The starting design is an 88-residue minibinder that sits against a loop-rich surface of a PAAR domain-containing protein from Pseudomonadota.

Target sequence: MPQKTIIRAGDKTSHGGTVLEGHPLVTLLGKPVAGVGHRVSCPQCGGNPVIAEGSASVTMLGVCVAVDGMKTSCGATLIGSAPAQTAAA

Starting binder sequence: QFHGPFSPEFVKTVLDNKERILSEFSSEDDRKNFLELYEIIKKAAEKVKDGNPEKYEEEIAEEINLEDLFKVFAKTIDIVVEIIKENQ

A model of the two together, with the target as the first chain:
Amino acid sequence: MPQKTIIRAGDKTSHGGTVLEGHPLVTLLGKPVAGVGHRVSCPQCGGNPVIAEGSASVTMLGVCVAVDGMKTSCGATLIGSAPAQTAAA
Amino acid sequence: QFHGPFSPEFVKTVLDNKERILSEFSSEDDRKNFLELYEIIKKAAEKVKDGNPEKYEEEIAEEINLEDLFKVFAKTIDIVVEIIKENQ
Repeated sequence: MPQKTIIRAGDKTSHGGTVLEGHPLVTLLGKPVAGVGHRVSCPQCGGNPVIAEGSASVTMLGVCVAVDGMKTSCGATLIGSAPAQTAAA
Repeated sequence: QFHGPFSPEFVKTVLDNKERILSEFSSEDDRKNFLELYEIIKKAAEKVKDGNPEKYEEEIAEEINLEDLFKVFAKTIDIVVEIIKENQ
């Protein structure tokens, strides 16, 4: 069953950062769904980190969708906020 | 042109291309889940007569937050984009 919450723009990271973008045409409850390559901010690391991990089984318009617990390029952990529903990693 | 998964164009394309989209799913579970998604979109189309994307999202999004439906929803978006390209 181990489903994880889908990551969207506005979600936080373990480094105090925020997912800055998601797919511009695909929203889930009003927020763009995010995946590999989408930008995040990172107050601790700076630079231009991106989502580095995504689901192997769920792609959307060529983007591997990220879920809770997946990593950014600077090593931060993504923290999902979407209610109740998940995609398998 | 594709304007998102709650646009009138997306909704119409799914409804008009049921069998074409279904044929892209090889797993029996995925096909069952697509048929469930199809019915959700069809019911939304019956309720949202003005084609307002915010109302489509309201009618559809809660239902596709379910575990297995998001997977087929994501693939359906990819397929619809291909169908739209083929018709240009």

Helix 4 supplies most of the nonpolar contact. Its F70 nestles among target I6, V33, V58 and V65, while K71, A74 and I77 cover target V58, M60, V26 and L61, and D78 hydrogen-bonds to the backbone of target L61. On helix 3, E57 hydrogen-bonds to target T27 and the backbone of target G30. The binder's loops add P5, N65 and L66. All structures and binding effects here are computed, not measured, and may be mistaken.

## Design 1: A74H and D78V

Together, A74H and D78V are expected to reduce affinity, so the starting design remains the parent. The variant cannot be placed reliably on the target. Histidine may crowd the spot where alanine meets target M60, and valine cannot make aspartate's hydrogen bond to target L61, but either could be responsible.

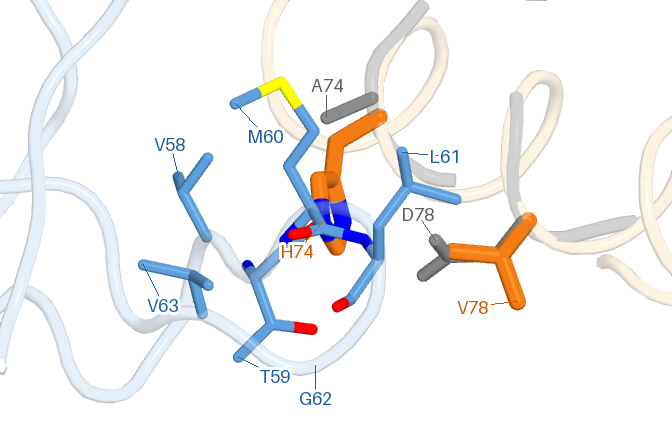
A74H and D78V overlaid on the parent's pose near target M60 and L61, with old side chains gray, new ones orange and target residues blue. Here and below, any dashes link polar atoms that lie close in one sampled model; the text follows the consensus of the predictions, so the two can differ.

## Design 2: F6Y and E67V

F6Y with E67V is expected to enhance affinity greatly, and this design becomes the parent. F6 only grazed target T27, whereas Y6 rests against it and hydrogen-bonds to its backbone. E67 had little contact, but V67 lies against target K4 and the target's own V67, with a backbone hydrogen bond to target Q3. Binder F2, E62 and D68 also gain contacts. An added hydroxyl and a compact nonpolar side chain both plausibly help, though their shares cannot be separated.

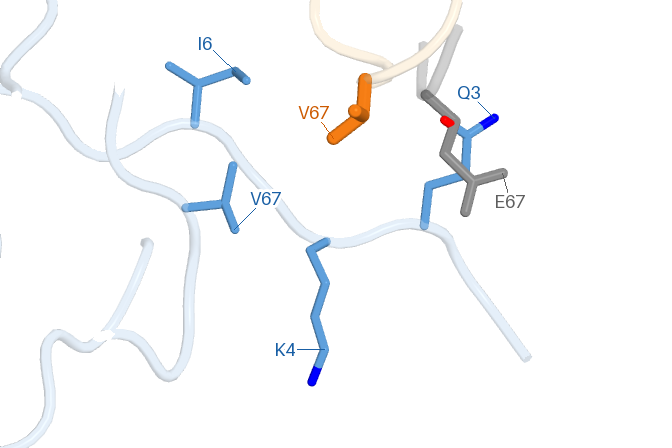
E67V near target Q3, K4, I6 and V67, with the old binder overlaid on the new pose.

## Design 3: G4R

G4R is expected to reduce affinity sharply and is not kept. Arginine merely brushes target L25, as glycine did, while binder F2 loses target L25 and L61, and Y6 no longer rests against target T27. Glycine may permit a loop conformation that seats these aromatic neighbours.

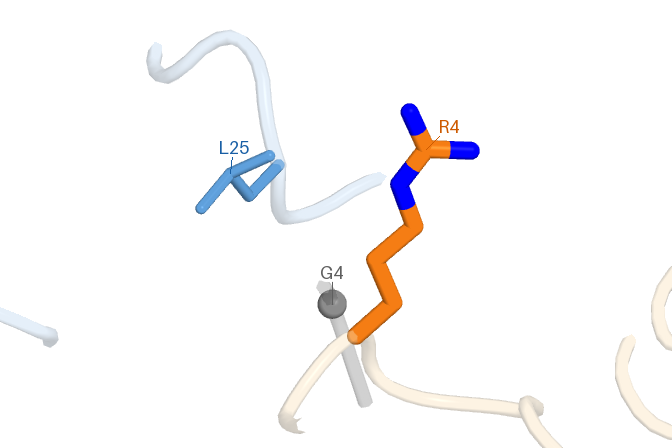
G4R beside target L25.

## Design 4: G4I and D68H

A large reduction in affinity is expected from G4I with D68H, and the parent stands. I4 does engage target L25, through packing and a hydrogen bond between backbones. However, H68 gives up the hold that D68 had on target Q3, and binder F2 leaves target L61. These losses, or a cost of replacing glycine, may outweigh the new contacts.

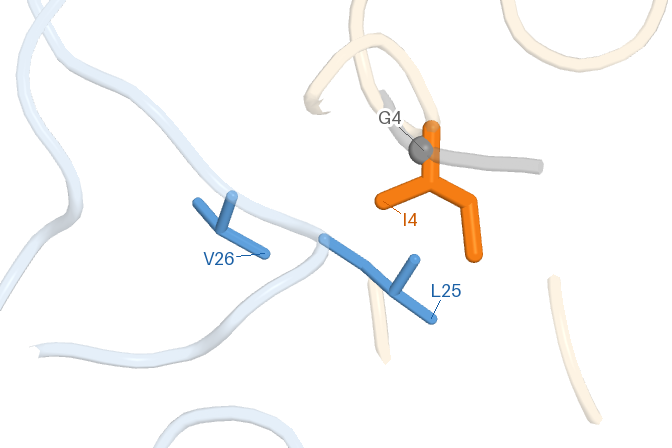
G4I beside target L25 and V26.

## Design 5: N65L and V81D

N65L and V81D are expected to leave affinity about the same, and neither is carried forward. L65 trades asparagine's hydrogen bond to the backbone of target P83 for nonpolar contact with target L28, A82 and P83 and a backbone bond to target I6. D81 meets target L61 more fully than valine did, but binder F2 loses target L25. The gains and losses may simply cancel.

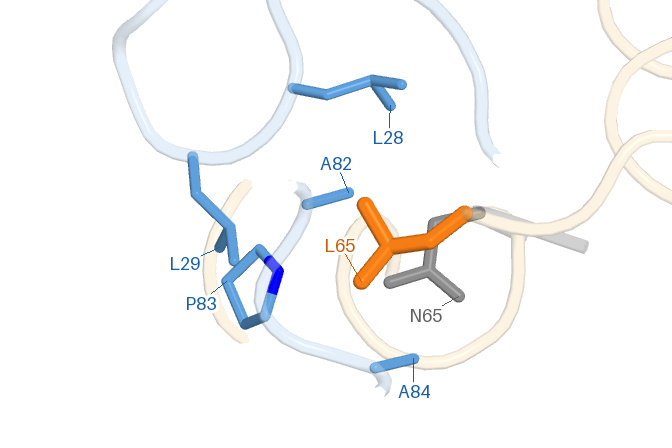
N65L among target L28, L29, A82, P83 and A84.

## Design 6: G4N

The substitution G4N is expected to reduce affinity, so glycine stays. Both residues only skim target L25, and the contacts do not explain the result. Asparagine adopts glycine-like backbone angles more readily than most residues, which might be why it costs less than arginine.

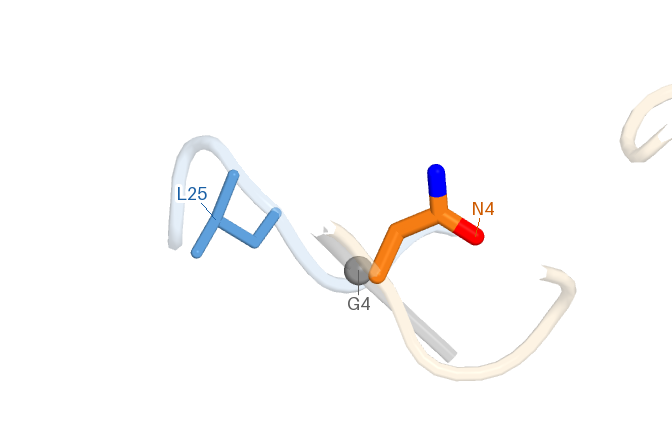
G4N beside target L25.

## Design 7: E57A and D68Q

With E57A and D68Q, affinity is expected to be greatly reduced, and both are discarded. E57 hydrogen-bonds to target T27 and the backbone of target L29 and G30, whereas alanine makes no lasting contact. A carboxylate suits a loop with exposed backbone amides, so its removal is a likely cost. Q68 also loses the backbone bond to target Q3 and may contribute.

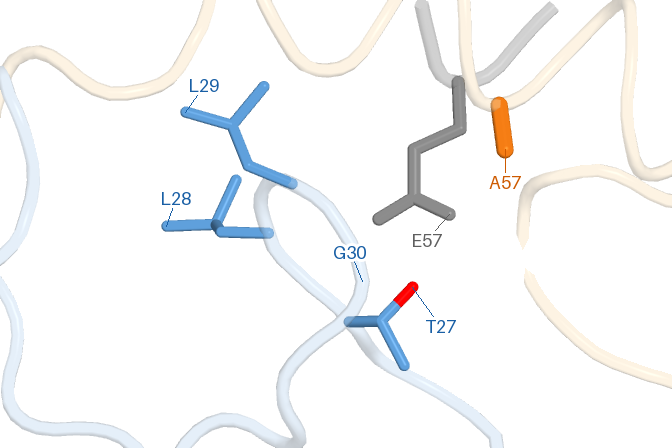
E57A facing the target loop from T27 to G30.

## Design 8: A74S

A74S is expected to reduce affinity and is set aside. Serine keeps alanine's contact with target M60 and adds a hydrogen bond to the backbone of target T59. Yet binder F2, E62 and D78 lose packing against target L61, L29 and M60, respectively. The new bond may not repay the cost of desolvating a hydroxyl and disturbing the fit.

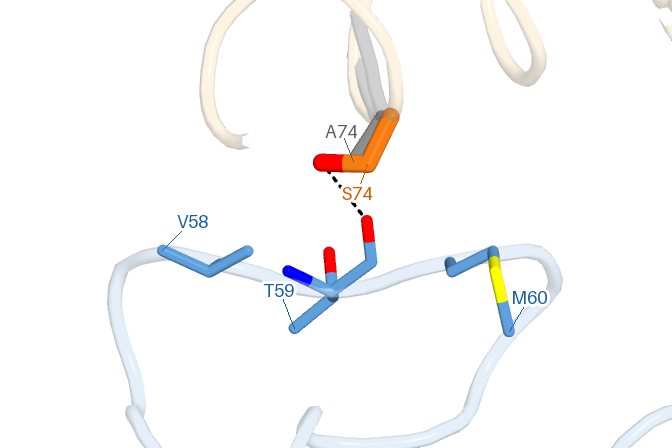
A74S beside target V58, T59 and M60.

## Design 9: E62P and I64V

Pairing E62P with I64V is expected to enhance affinity, giving a new parent. P62 retains glutamate's contact with target L29 and adds both packing and a backbone-to-backbone hydrogen bond with target Q85. The shorter V64 largely withdraws from target L28. Proline may fix the backbone in a useful shape near the end of helix 3, although its effect is not isolated.

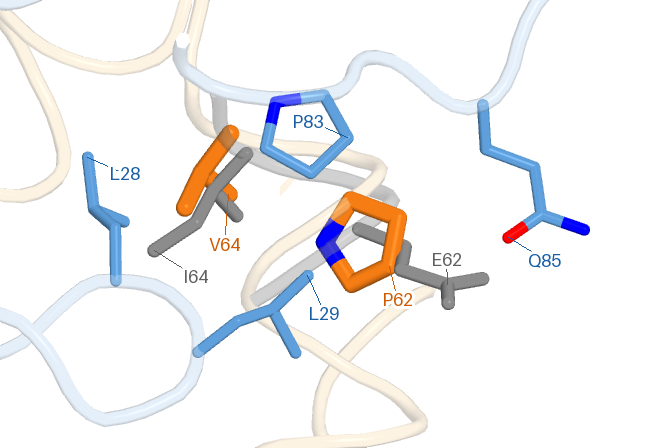
E62P and I64V near target L28, L29, P83 and Q85.

## Design 10: Y6T and F70M

Y6T and F70M are expected to reduce affinity severely, leaving the parent in place. No dependable binding pose emerges. In the parent, Y6 reaches target T27, and F70 fills a hydrophobic patch formed by target I6, L28, V33, V58, M60 and V65. Threonine is probably too short for the first role, and flexible methionine may be a poor replacement for the ring.

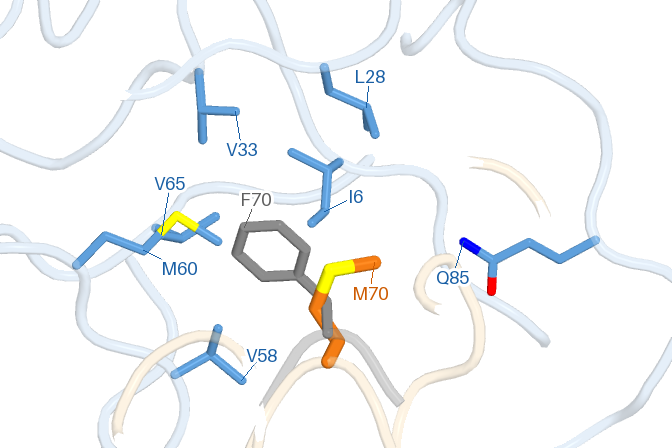
F70M among target I6, L28, V33, V58, M60 and V65.

## Design 11: E57S and D78W

Affinity is expected to be much reduced by E57S with D78W, so neither is retained. The pose is too uncertain for new contacts to be read. Both original carboxylates hydrogen-bond to target backbone, at L29 and G30 for binder E57 and at L61 for binder D78. Serine probably lacks the reach, while tryptophan puts bulk in place of an acceptor.

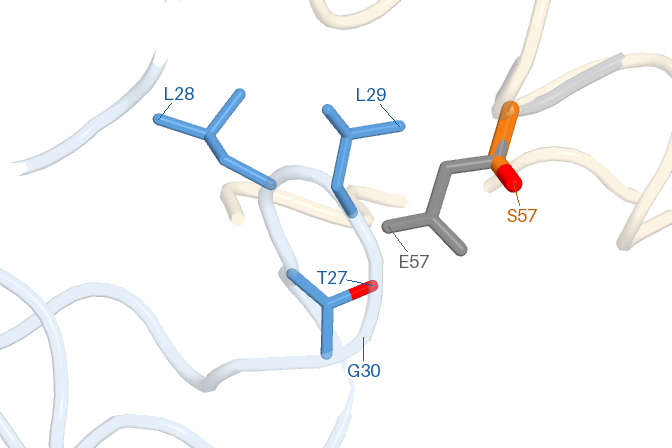
E57S overlaid on the parent's pose beside target T27 to G30.

## Design 12: L69M

L69M is expected to enhance affinity, and this design takes over as the parent. The contacts offer no clear reason: methionine, like leucine, hardly reaches target Q3, and binder N65 loses contact with target L28. An indirect effect on how helix 4 sits is possible.

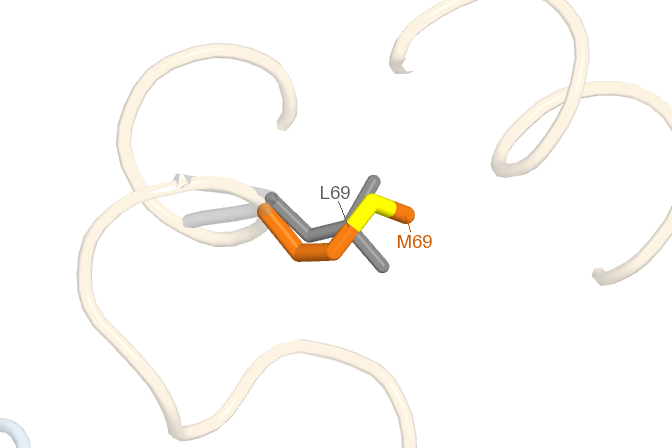
L69M, with no target residue near enough to be drawn.

## Design 13: M69S and F70I

Combining M69S with F70I is expected to reduce affinity markedly, and the parent is unchanged. I70 still touches target I6, V58 and M60 but misses target L28, V33 and V65, suggesting that it underfills the patch. S69 has no stable target contact, and the binder's hold on target T27 and Q85 loosens. Either substitution may contribute.

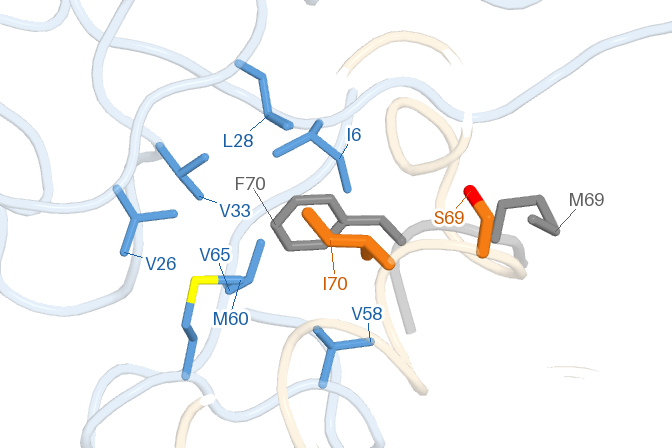
F70I and M69S with target I6, L28, V33, V58, M60 and V65.

## Design 14: F2V and E57M

F2V with E57M is expected to reduce affinity strongly and is not adopted. Valine loses the contacts that F2 made with target L25 and L61. M57 lies along target L29 and G30 but makes none of glutamate's hydrogen bonds. Length alone seems insufficient at position 57, though the missing ring at position 2 clouds that reading.

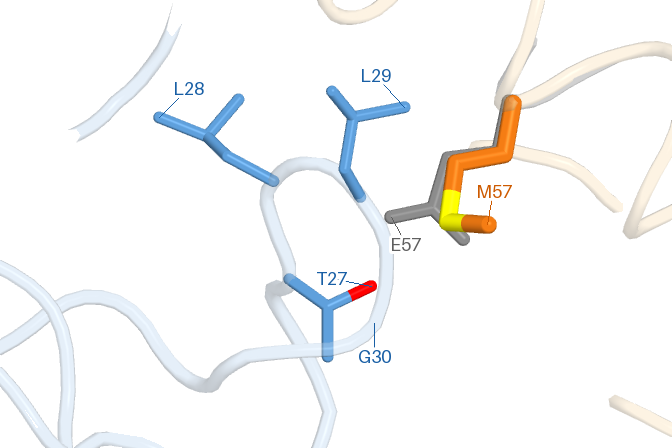
E57M alongside target T27 to G30.

## Design 15: E57V

On its own, E57V is expected to reduce affinity greatly, so glutamate is kept. Valine loses the hydrogen bonds to target T27, L29 and G30 and finds no steady partner. Binder A61 also leaves target L29, and P62 and E63 lose interactions with target Q85. This single substitution suggests that E57 anchors the whole end of helix 3.

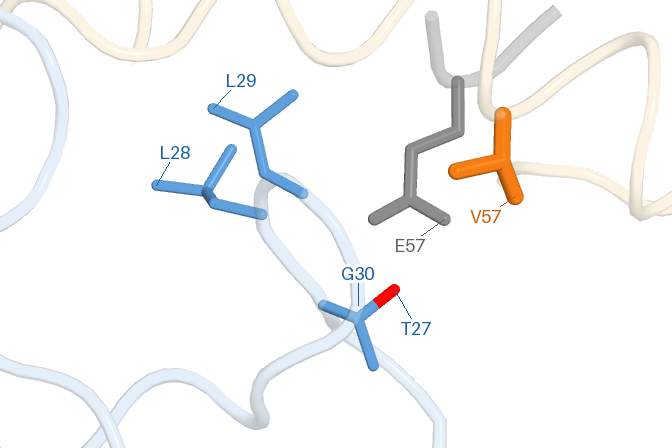
E57V facing target T27 to G30.

## Design 16: L66A

Reduced affinity is expected for L66A, and leucine stays. L66 spans target Q3, T5 and A84, of which alanine reaches only Q3. Binder P62 and E63 also part from target Q85, and new contacts from D68 and I77 apparently do not compensate. Leucine seems to bridge the target's N-terminal and C-terminal segments.

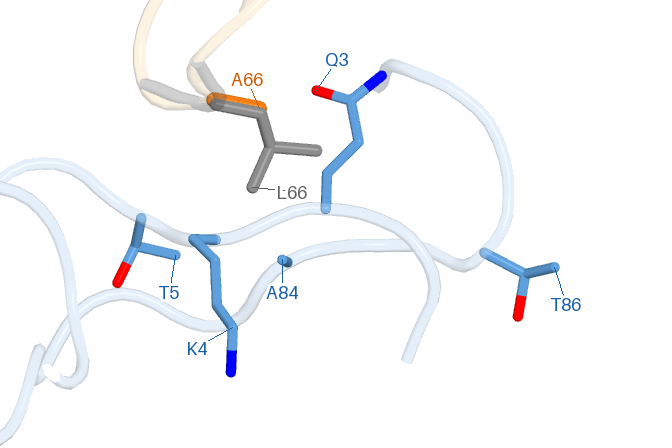
L66A near target Q3, T5 and A84.

## Design 17: P5Y and E57T

P5Y and E57T together are expected to reduce affinity steeply, and both are dropped. The variant has no trustworthy pose to inspect. Threonine is polar but probably too short to reproduce the bonds from E57, while tyrosine may fit poorly where proline rested on target V26.

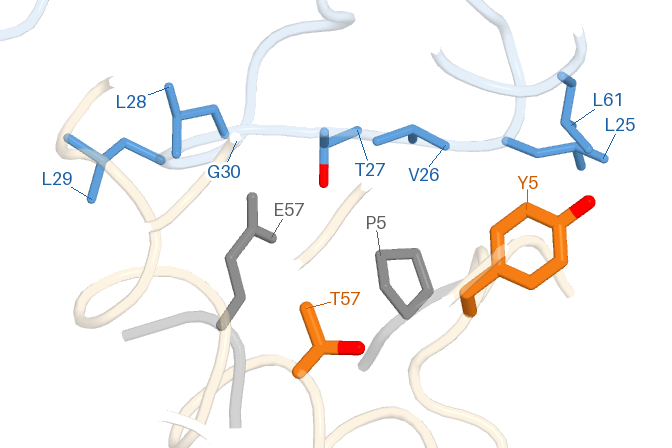
P5Y and E57T near target L25 to G30 and L61.

## Design 18: F2W and L66E

F2W with L66E is expected to reduce affinity by a wide margin, so the parent is retained. W2 keeps phenylalanine's contacts with target L25 and L61 and adds target V26. E66 loses target T5 and A84, and binder P62 and E63 release target Q85. The resemblance to L66A points toward the loss of leucine, though a cost from tryptophan cannot be excluded.

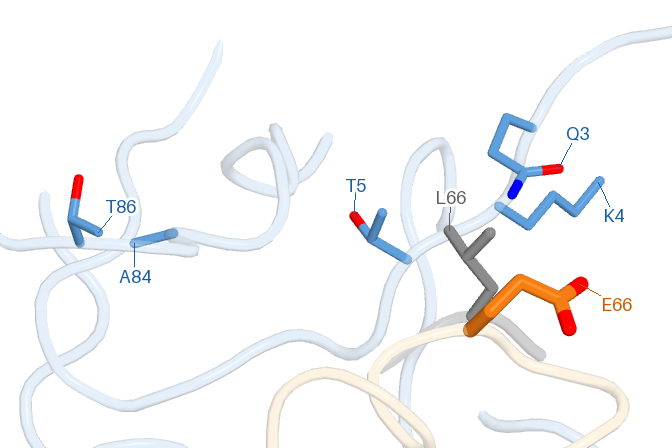
L66E near target Q3, T5 and A84.

## What the target wants from a binder

Design 12 is the best of the series. It carries F6Y, E62P, I64V, E67V and L69M, has a confidently modelled interface, and is expected to have far higher affinity than the starting design.

Final binder sequence: QFHGPYSPEFVKTVLDNKERILSEFSSEDDRKNFLELYEIIKKAAEKVKDGNPEKYEEEIAPEVNLVDMFKVFAKTIDIVVEIIKENQ

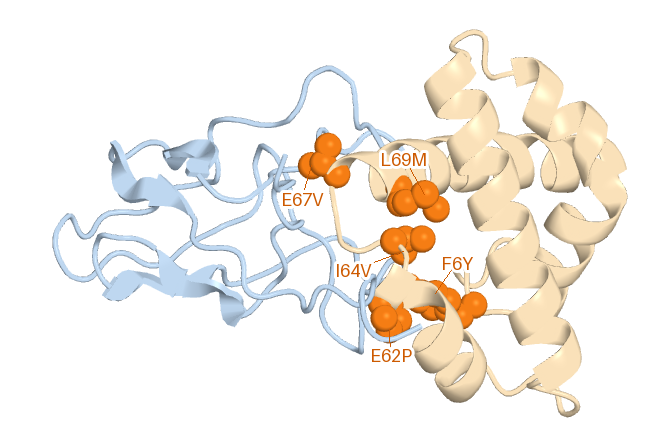
The final complex, with the target pale blue, the binder pale orange and side chains that differ from the start as orange spheres.

The predictions favor a hydrophobic centre bordered by hydrogen bonds to the target's loop backbones. At that centre, binder F70 offers a broad aromatic ring to the patch around target I6, V58 and M60, supported by a small, nonpolar A74. The clearest polar requirement is binder E57, whose reach and carboxylate suit the target loop from T27 to G30. Binder D78 appears to serve similarly at target L61, though it is only ever replaced alongside another residue.

Around the edges, the favored binder has aromatic F2 and Y6 with glycine at position 4, P62 against target Q85, L66 across target T5 and A84, and valine at 67 beside target K4. The evidence for positions 2, 6, 62, 67 and 70 comes from paired substitutions. Methionine is preferred to leucine at binder position 69, for reasons the contacts do not reveal.

The predictions argue against replacing binder G4 or E57, trimming L66 or F70, or putting polar side chains at positions 66 and 74. They also caution against judging a substitution by a new local hydrogen bond, since contacts elsewhere can be lost as it forms.